# Reading an antibody interface on a fungal MIT domain protein

The target is an MIT domain-containing protein from Lecanorineae, and the sequence shown may be just one domain of it.

Target sequence: MASLIYDSRKEILSEALHKAENAVFFDDRGNYADAIRAYGSSCALLGQVMRTTLKSVDRATVETIRTSYIKRIYELQGSLGPMSPRF

The binder is an antibody Fv with a heavy chain (HC) and a light chain (LC), each numbered sequentially.

Starting design: VH: EVQLVESGGGLVQPGGSLRLSCAASGFTFSSYRMNWVRQAPGKGLEWVSYISTSSVIIYYADSVKGRFTISRDNAKNSLYLQMNSLRAEDTAVYYCARRPRPSPKKKTPTGLAYWGQGTLVTVSS VL: DIVMTQSPLSLPVTPGEPASISCRSSQSVLYSNGKTFLDWYLQKPGQSPQLLIYLVSNRVSGVPDRFSGSGSGTDFTLKISRVEAEDVGVYYCMQDLNLATFGQGTRLEIK

Backbone model:
């Protein structure tokens, strides 16, 4: 039953990865509105992970990834006008 | 000026390992997704691998899956390809290529506009 | 995998005359946003590949206007209105909708 606790956070990370895959797919193909939404969803899920107890290296890794997605959202929004990030 | 310089090619026996490097300069490396593409002598181009800016999303061609590992070090402006269990059919010139960073406001090419000079890998007994 | 098939594989051309290269994909490379992810590359002798045309018909800056791309769905064409000696090399089409794949190449030669 220890795997149930690990599986719960693993499910959140798996969904964050799925959203990141979609975001990169949309971004590569110029579907910027959907890219922004998918990056934002991934960021929100990574934010949930960061509210858990993590080793400092893992926390730094997740924060770096999340920061890069937020930066990309702002870059794409500057190109799209009034659409705001949703985290 | 955008520059990509591959290195680490050479002669290796079947079953051996080799690590390729691609040194990037003249642009913000961490903002760009990257590809490896190879070309066997006298043959066409074959896409090998893809890596996203943060290394979270990675893809491989079926022909190399499980044997090759793409990685990057954004602090060192470097892209890598670790090649294990090498086979004769892996003999090729290996190129790194920068993927575009598209923008809705600026018409930017969506293809592979920047390539290195390539590094030759020869797998032979 | 999306298979890309080029024809002809060898294309001798007299300077000043037109050239046409066909590329067919095994399935559509059209994305739902209306973009068709079909590129053309030239590899000149002894050089790395260079991007000529992206999204079917868009010339990269610096590519002469004698190069044009067209097509839709699964059928694409690269045309050179008047071949020059500097156009010699191997031309590749590539799809980038799903895990990039290249055509086998068309070798253009002056003759």
């Amino acid at each position: 039953m220890a795997s149930l606790i690990y599986d719960s956070r693993k499910e959140i990370l798996s969904e964050a990865l799925h959203k990141a895959e979609n975001a990169v797919f949309f971004d590569d193909r110029g579907n910027y509105a959907d890219a922004i939404r998918a990056y934002g969803s991934s960021c929100a899920l990574l934010g949930q992970v960061m509210r858990t107890t993590l080793k400092s290296v893992d926390r730094a890794t997740v924060e770096t990834i999340r920061t890069s997605y937020i930066k990309r959202i702002y870059e794409l929004q500057g190109s799209l006008g009034p659409m705001s990030p949703r985290f | 000026e955008v520059q990509l310089v591959e290195s680490g090619g050479g002669l290796v026996q079947p079953g051996g390992s080799l690590r390729l490097s691609c040194a990037a300069s003249g642009f913000t490396f961490s903002s760009y997704r990257m590809n490896w593409v190879r070309q066997a002598p006298g043959k066409g181009l074959e896409w090998v691998s893809y890596i996203s800016t943060s290394s979270v999303i990675i893809y491989y061609a079926d022909s190399v899956k499980g044997r090759f590992t793409i990685s990057r070090d954004n602090a060192k402006n470097s892209l890598y390809l670790q090649m294990n269990s090498l086979r004769a059919e892996d003999t090729a010139v290996y190129y790194c290529a920068r993927r575009p960073r598209p923008s809705p406001k600026k018409k930017t090419p969506t293809g592979l506009a920047y390539w290195g000079q390539g590094t030759l890998v020869t797998v032979s007994s | 995998d999306i298979v890309m098939t080029q024809s002809p594989l060898s294309l001798p051309v007299t300077p000043g005359e037109p050239a046409s290269i066909s590329c067919r994909s095994s399935q559509s490379v059209l994305y739902s946003n209306g973009k068709t992810f079909l590129d053309w590359y030239l590899q000149k002798p002894g050089q790395s590949p260079q991007l000529l045309i992206y999204l079917v018909s868009n010339r990269v800056s610096g590519v002469p206007d004698r190069f044009s791309g067209s097509g839709s769905g699964t059928d694409f064409t690269l045309k050179i209105s008047r071949v020059e000696a500097e156009d010699v090399g191997v031309y590749y089409c590539m799809q980038d909708l799903n895990l990039a794949t290249f055509g086998q190449g068309t070798r253009l030669e002056i003759k």

All structures and effects on binding here come from computation, so they are plausible estimates and not measurements.

The starting design sits across a largely helical surface. HC R33, Y50 and R99 converge on target D28. Within CDR-H2, HC I57 lies against target A20, E21 and V24, and HC V56 against target I65. CDR-H3 runs past target Y32, R72 and E75, while LC Y31, N33, F37 and L97 gather around target R29. Each trial alters the working design, meaning the best one so far.

## Trial 1: HC Y50E

The HC Y50E substitution is predicted to reduce affinity sharply, and is not kept. This CDR-H2 tyrosine rests against target V24 and D28 and hydrogen-bonds to D28. With glutamate, no reliable pose emerges. Trading an aromatic hydrogen-bond donor for a negative charge beside an aspartate probably costs packing and adds repulsion.

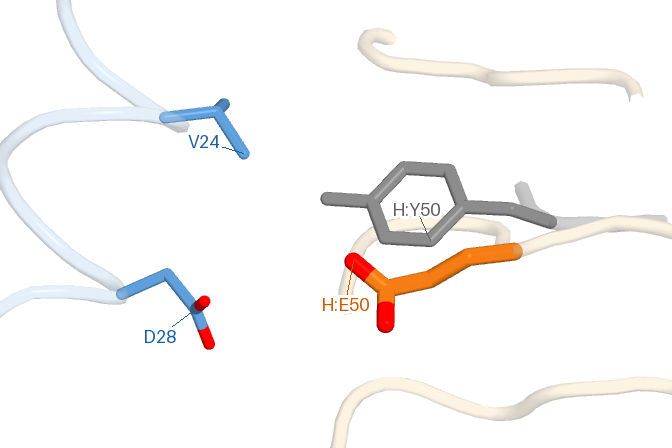
HC Y50E near target V24 and D28, with the old side chain gray, the new one orange and target residues blue. Each close-up shows one of several predicted models, with close polar atoms joined by dashes; the description keeps to bonds found in a majority of the models.

## Trial 2: LC Y31Q

The binder with LC Y31Q is a far weaker predicted hit than the working design, and is dropped. In CDR-L1, the tyrosine covers target F25, R29 and N31 and hydrogen-bonds to N31. The glutamine variant cannot be placed with confidence. Glutamine can still form hydrogen bonds, so the missing ingredient may be nonpolar surface.

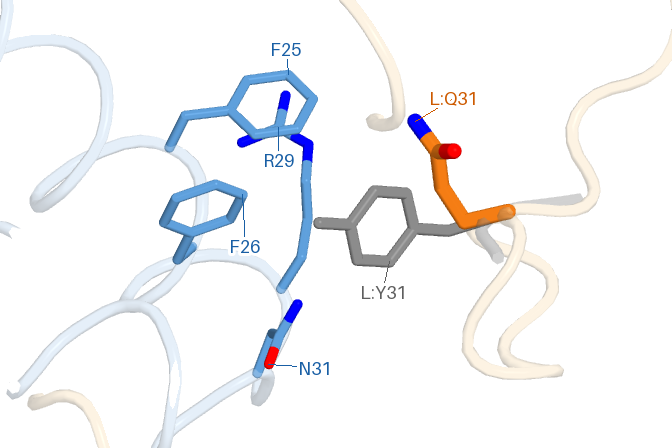
LC Y31Q laid onto the earlier design's pose, with target F25, F26, R29 and N31.

## Trial 3: HC S54I

Relative to the working design, HC S54I is predicted to bind better, and it is carried forward. The CDR-H2 serine only grazes target I65, S68 and Y69, whereas isoleucine settles against them. A larger, branched hydrocarbon plausibly buries nonpolar surface that serine leaves uncovered.

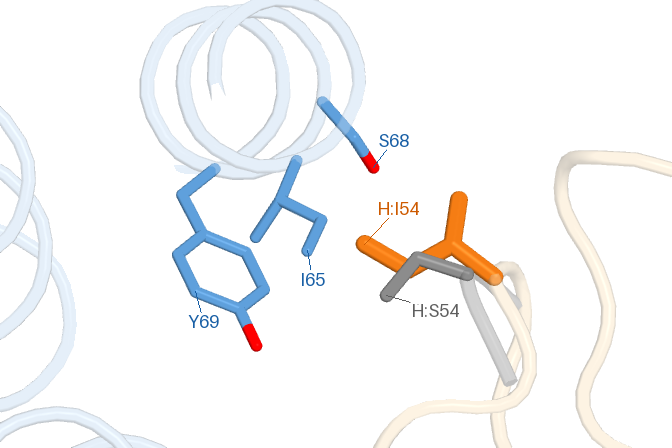
HC S54I beside target I65, S68 and Y69.

## Trial 4: HC R99N

With HC R99N, the binder is predicted to grip the target much worse, so arginine stays. This CDR-H3 residue forms a salt bridge with target D28, while the shorter, neutral asparagine makes no consistent contact. Elsewhere, HC Y59 lets go of target E21, and LC D96 gains a backbone hydrogen bond to target R29. The lost charge pair is the likeliest cause.

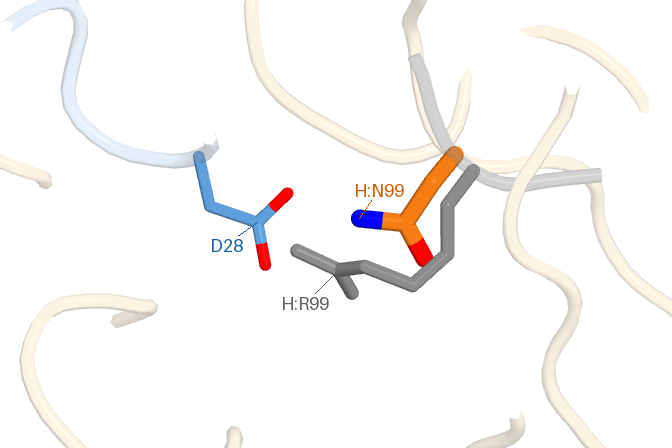
HC R99N and target D28.

## Trial 5: HC P102D

HC P102D moves predicted binding up and joins the working design. The CDR-H3 proline leans on target D28 and Y32. Aspartate keeps the backbone hydrogen bond to target R72 and adds a hydrogen bond to Y32, which HC K107 now also engages. The tyrosine's hydroxyl seems well served by polar partners.

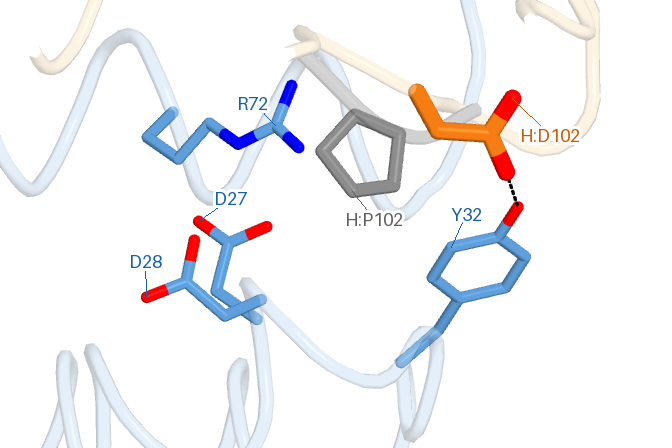
HC P102D among target D27, D28, Y32 and R72.

## Trial 6: HC K105Y

Versus the working design, the HC K105Y variant is expected to be much the weaker binder, and it is set aside. The CDR-H3 lysine lies against target G78. Tyrosine reaches Q77 as well, but the hydrogen bond from HC K107 to target Y32 disappears. The ring may unsettle the loop, though these contacts hardly explain so large a drop.

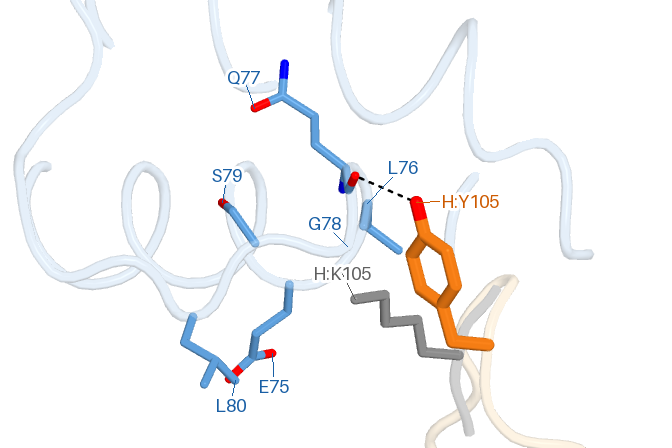
HC K105Y along target residues E75 to L80.

## Trial 7: HC I57V, HC T110L and LC N98K

Together, HC I57V, HC T110L and LC N98K are predicted to enhance affinity, and all three are kept. Valine preserves the isoleucine's contacts with target A20, E21 and V24. The CDR-H3 leucine brushes target D28 and R29, where threonine had no lasting contact, and the CDR-L3 lysine skims R29 just as asparagine did.

HC R33 now also rests against target V24 and D27, and HC D102 against target Y32, while HC Y59 loses its hold on target E21. The interface may have settled more snugly, but no single change can take the credit.

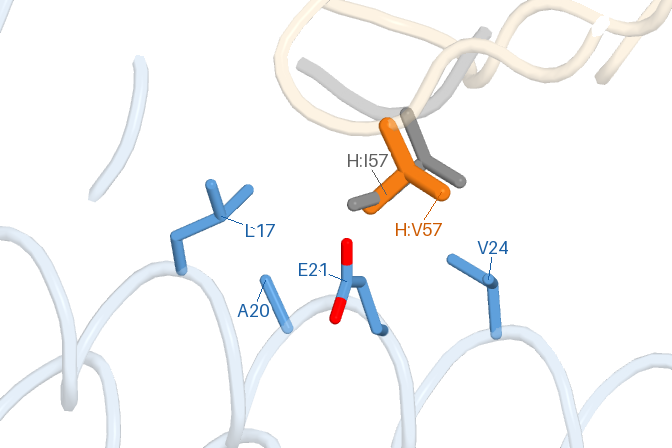
HC I57V with target L17, A20, E21 and V24.

## Trial 8: HC V56F

The binder with HC V56F is a comparable hit in the prediction, so the working design keeps valine. Valine touches target I65, and phenylalanine extends to A16, L17 and A20 too. The site evidently has room for a ring, but broader contact does not automatically improve a design.

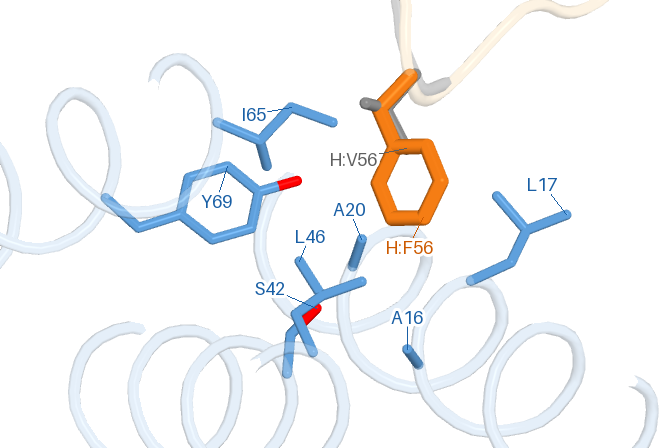
HC V56F near target A16, L17, A20, I65 and Y69.

## Trial 9: HC D102P

Relative to the working design, the reversion HC D102P is predicted to bind worse, and aspartate remains. Proline retains the backbone bond to target R72 and lies against D28 and Y32, but cannot hydrogen-bond to Y32. HC R33 also loses packing against target V24 and D27, and HC Y50 against V24. This agrees with trial 5 in suggesting that the polar contact is useful.

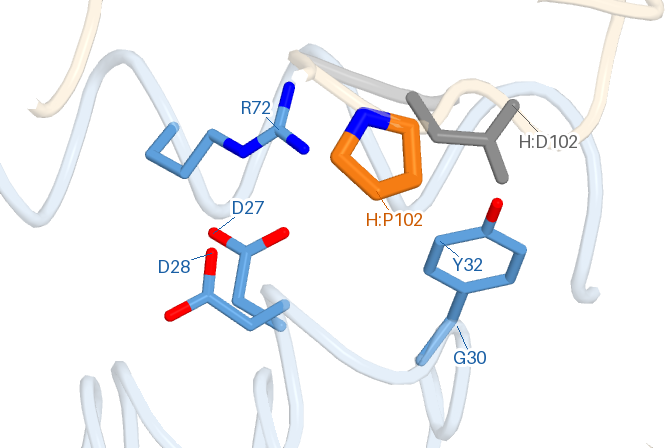
HC D102P with target D27, D28, G30, Y32 and R72.

## Trial 10: HC S103K

With HC S103K, the modelled grip on the target is far worse, and the change is discarded. The backbone of this CDR-H3 serine hydrogen-bonds to target Y32, whereas lysine has no stable contact. Any residue has a backbone, so the long side chain presumably acts indirectly, by shifting the loop.

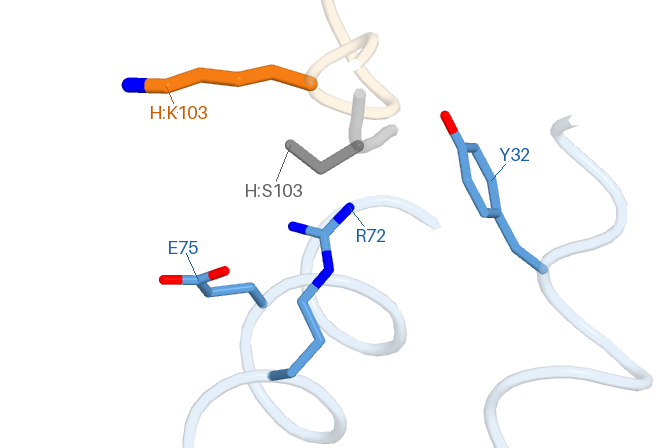
HC S103K near target Y32, R72 and E75.

## Trial 11: HC S103E

HC S103E takes predicted binding steeply down, so serine stays. The backbone bond to target Y32 again vanishes with nothing in its place. HC R33 and Y50 slip off target V24, although HC I54 picks up target T64. Since opposite charges fare alike, side-chain length or loop shape probably matters more than the sign of the charge.

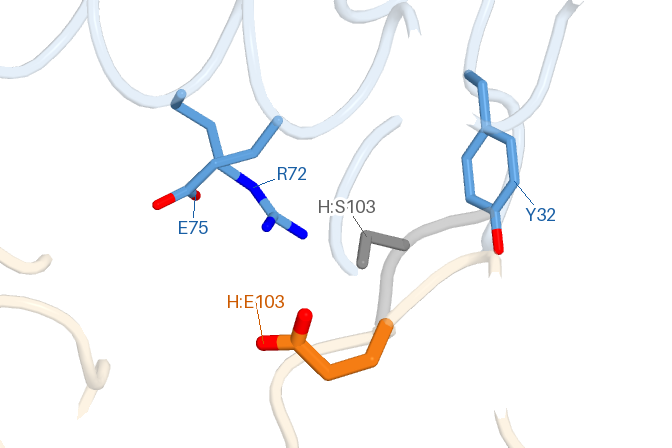
HC S103E near target Y32, R72 and E75.

## Trial 12: HC R33K

Versus the working design, the HC R33K variant is predicted to be an equally good binder, and it is not adopted. In CDR-H1, lysine keeps the salt bridges to target D27 and D28 and the contact with V24, while avoiding arginine's closeness to the like-charged target R72. Either cation appears to serve.

HC D102 loses its packing against target Y32, and HC S103 its backbone bond to it. Losing that bond is therefore unlikely to explain trials 10 and 11 by itself.

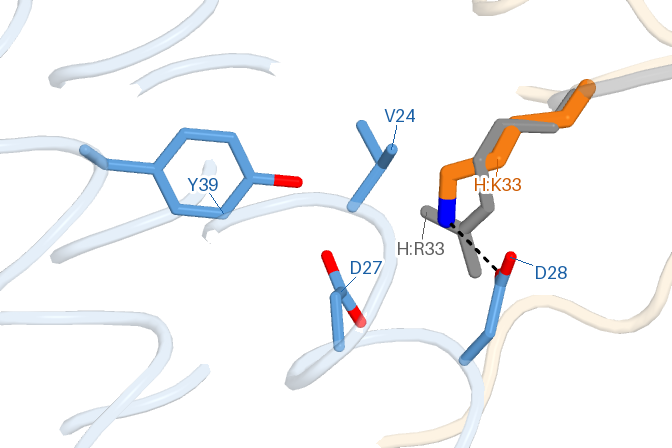
HC R33K with target V24, D27, D28 and Y39.

## Trial 13: HC Y59D, D102P and S103G

The HC Y59D, D102P and S103G substitutions are jointly predicted to reduce affinity greatly, and none is kept. Position 59 in CDR-H2 gives up its faint contact with target E21. Proline and glycine forfeit their predecessors' hydrogen bonds to target Y32, and HC P104 shifts from target L76 to S79. D102P alone was less damaging, so the other changes probably contribute, in unknown shares.

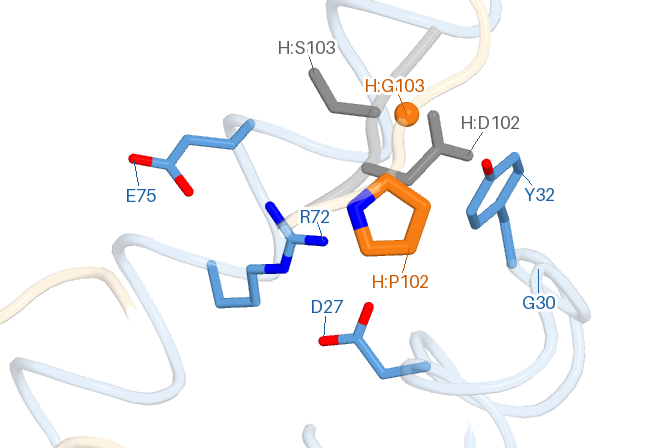
HC D102P and S103G with target D27, G30, Y32, R72 and E75.

## Trial 14: HC Y50S, T53S and D102N

The binder with HC Y50S, T53S and D102N is a weaker predicted hit, leaving the working design as it is. Serine 50 abandons target V24 and D28, while position 53 still only skims target S68. Asparagine 102 hydrogen-bonds to the backbone of target D27 instead of to Y32, and HC R33 loses its salt bridge to D27. Removing the tyrosine is a plausible cause, but the changes cannot be separated.

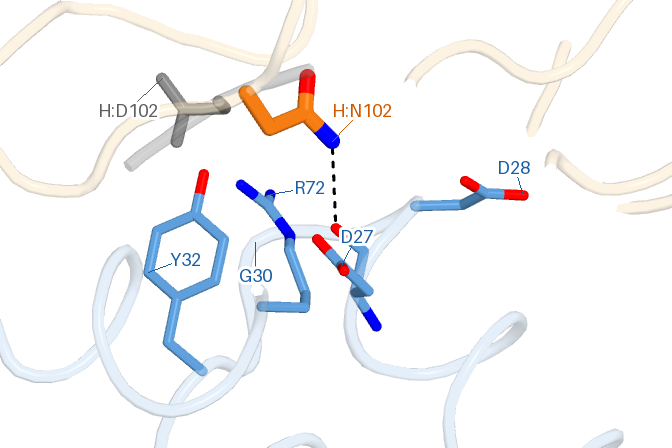
HC D102N among target D27, D28, G30, Y32 and R72.

## Trial 15: HC R99K, HC S103W and LC Y31V

Relative to the working design, the combination of HC R99K, HC S103W and LC Y31V is expected to bind far worse, and it is dropped. Lysine scarcely reaches target D28, so the salt bridge goes. Tryptophan exchanges the backbone bond to target Y32 for contact with E75. Valine leaves target F25, F26 and N31 and only brushes R29. Any of these could be costly, and a new salt bridge from LC D96 to target R29 does not make up for them.

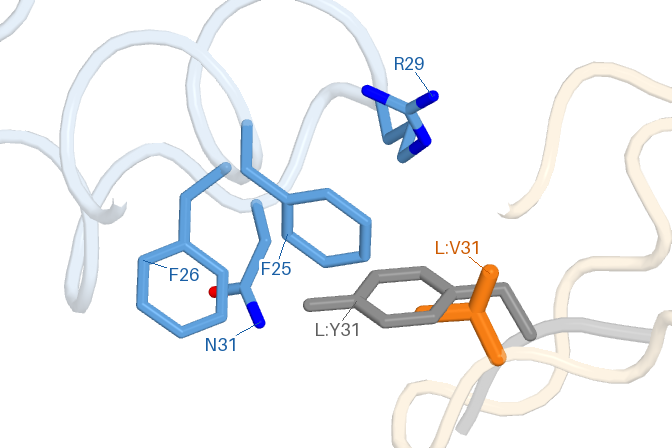
LC Y31V with target F25, F26, R29 and N31.

## Trial 16: LC Y31L

With LC Y31L, the binder is expected to grip the target better, and the change is carried forward. Leucine gives up target F26 and the hydrogen bond to N31 but stays against F25 and R29. LC D96 gains a salt bridge to R29, although HC R99 now sits near that same positive charge.

The N31 bond thus looks dispensable. Leucine may offer the nonpolar surface that glutamine lacks and the reach that valine lacks, though valine was never tried alone.

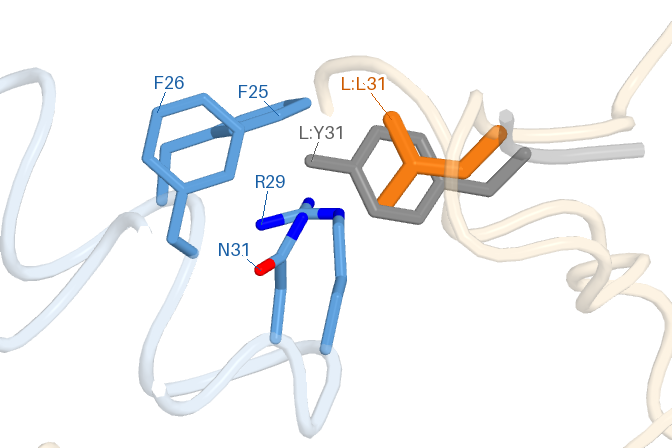
LC Y31L with target F25, F26, R29 and N31.

## Trial 17: HC Y59W

HC Y59W leaves predicted binding flat, and tyrosine is retained. Tyrosine makes only glancing contact with target E21, while tryptophan lies against both E21 and V24. As at position 56, extra aromatic surface seems to be tolerated without being rewarded.

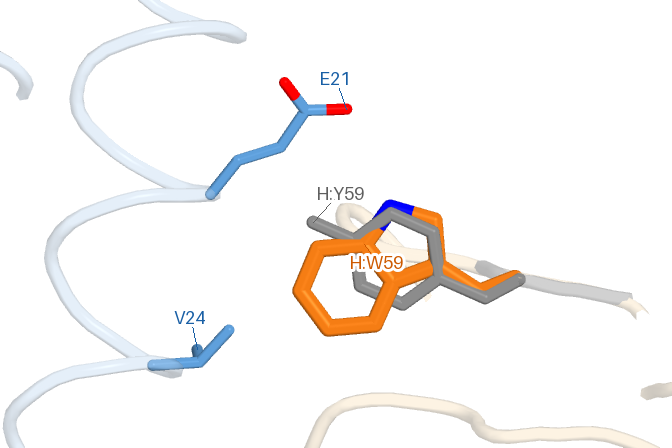
HC Y59W beside target E21 and V24.

## Trial 18: HC R99D

Versus the working design, the HC R99D variant is predicted to be by far the weaker binder, and it is not kept. Arginine pairs with target D28 despite the nearby target R29, and with aspartate no credible pose is found. An acid might seem to suit R29, but it removes the salt bridge and probably repels D28.

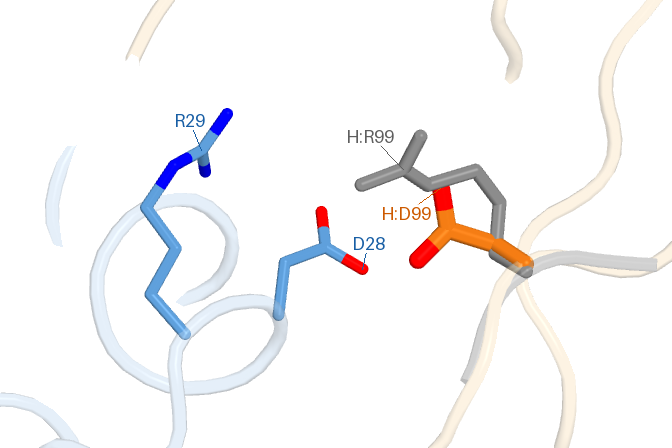
HC R99D laid onto the earlier design's pose, with target D28 and R29.

## What the target asks of a binder

The best design overall comes from trial 16 and carries HC S54I, I57V, P102D and T110L with LC Y31L and N98K. It is predicted to bind far better than the starting design, and its interface is modelled with confidence.

Final design: VH: EVQLVESGGGLVQPGGSLRLSCAASGFTFSSYRMNWVRQAPGKGLEWVSYISTISVVIYYADSVKGRFTISRDNAKNSLYLQMNSLRAEDTAVYYCARRPRDSPKKKTPLGLAYWGQGTLVTVSS VL: DIVMTQSPLSLPVTPGEPASISCRSSQSVLLSNGKTFLDWYLQKPGQSPQLLIYLVSNRVSGVPDRFSGSGSGTDFTLKISRVEAEDVGVYYCMQDLKLATFGQGTRLEIK

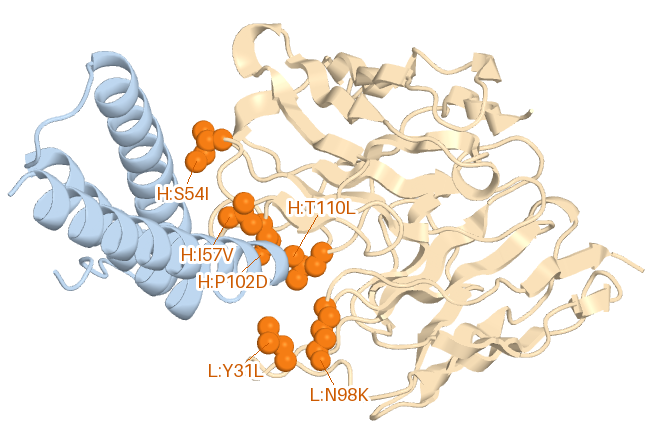
The whole final complex, with the target pale blue, the binder pale orange and side chains that differ from the start as orange spheres.

The predictions favor surrounding target D28 with positive charges and hydrogen-bond donors: arginine at HC 99, tyrosine at HC 50, and arginine or lysine at HC 33, which also pairs with target D27. Around target Y32, they favor aspartate over proline at HC 102 and a small serine at HC 103, with lysine retained at HC 105. HC R101 pairs with target E75 but was never varied.

In the predictions, nonpolar patches are best matched by medium-sized aliphatic side chains: isoleucine at HC 54 against target I65, and leucine at LC 31 against target F25 and R29. Valine suffices at HC 56 and 57, and larger rings at HC 56 or 59 bring no predicted gain.

The predictions argue against acids facing target D28, the loss of the salt bridge from HC 99, long charged side chains at HC 103, tyrosine at HC 105 and glutamine at LC 31.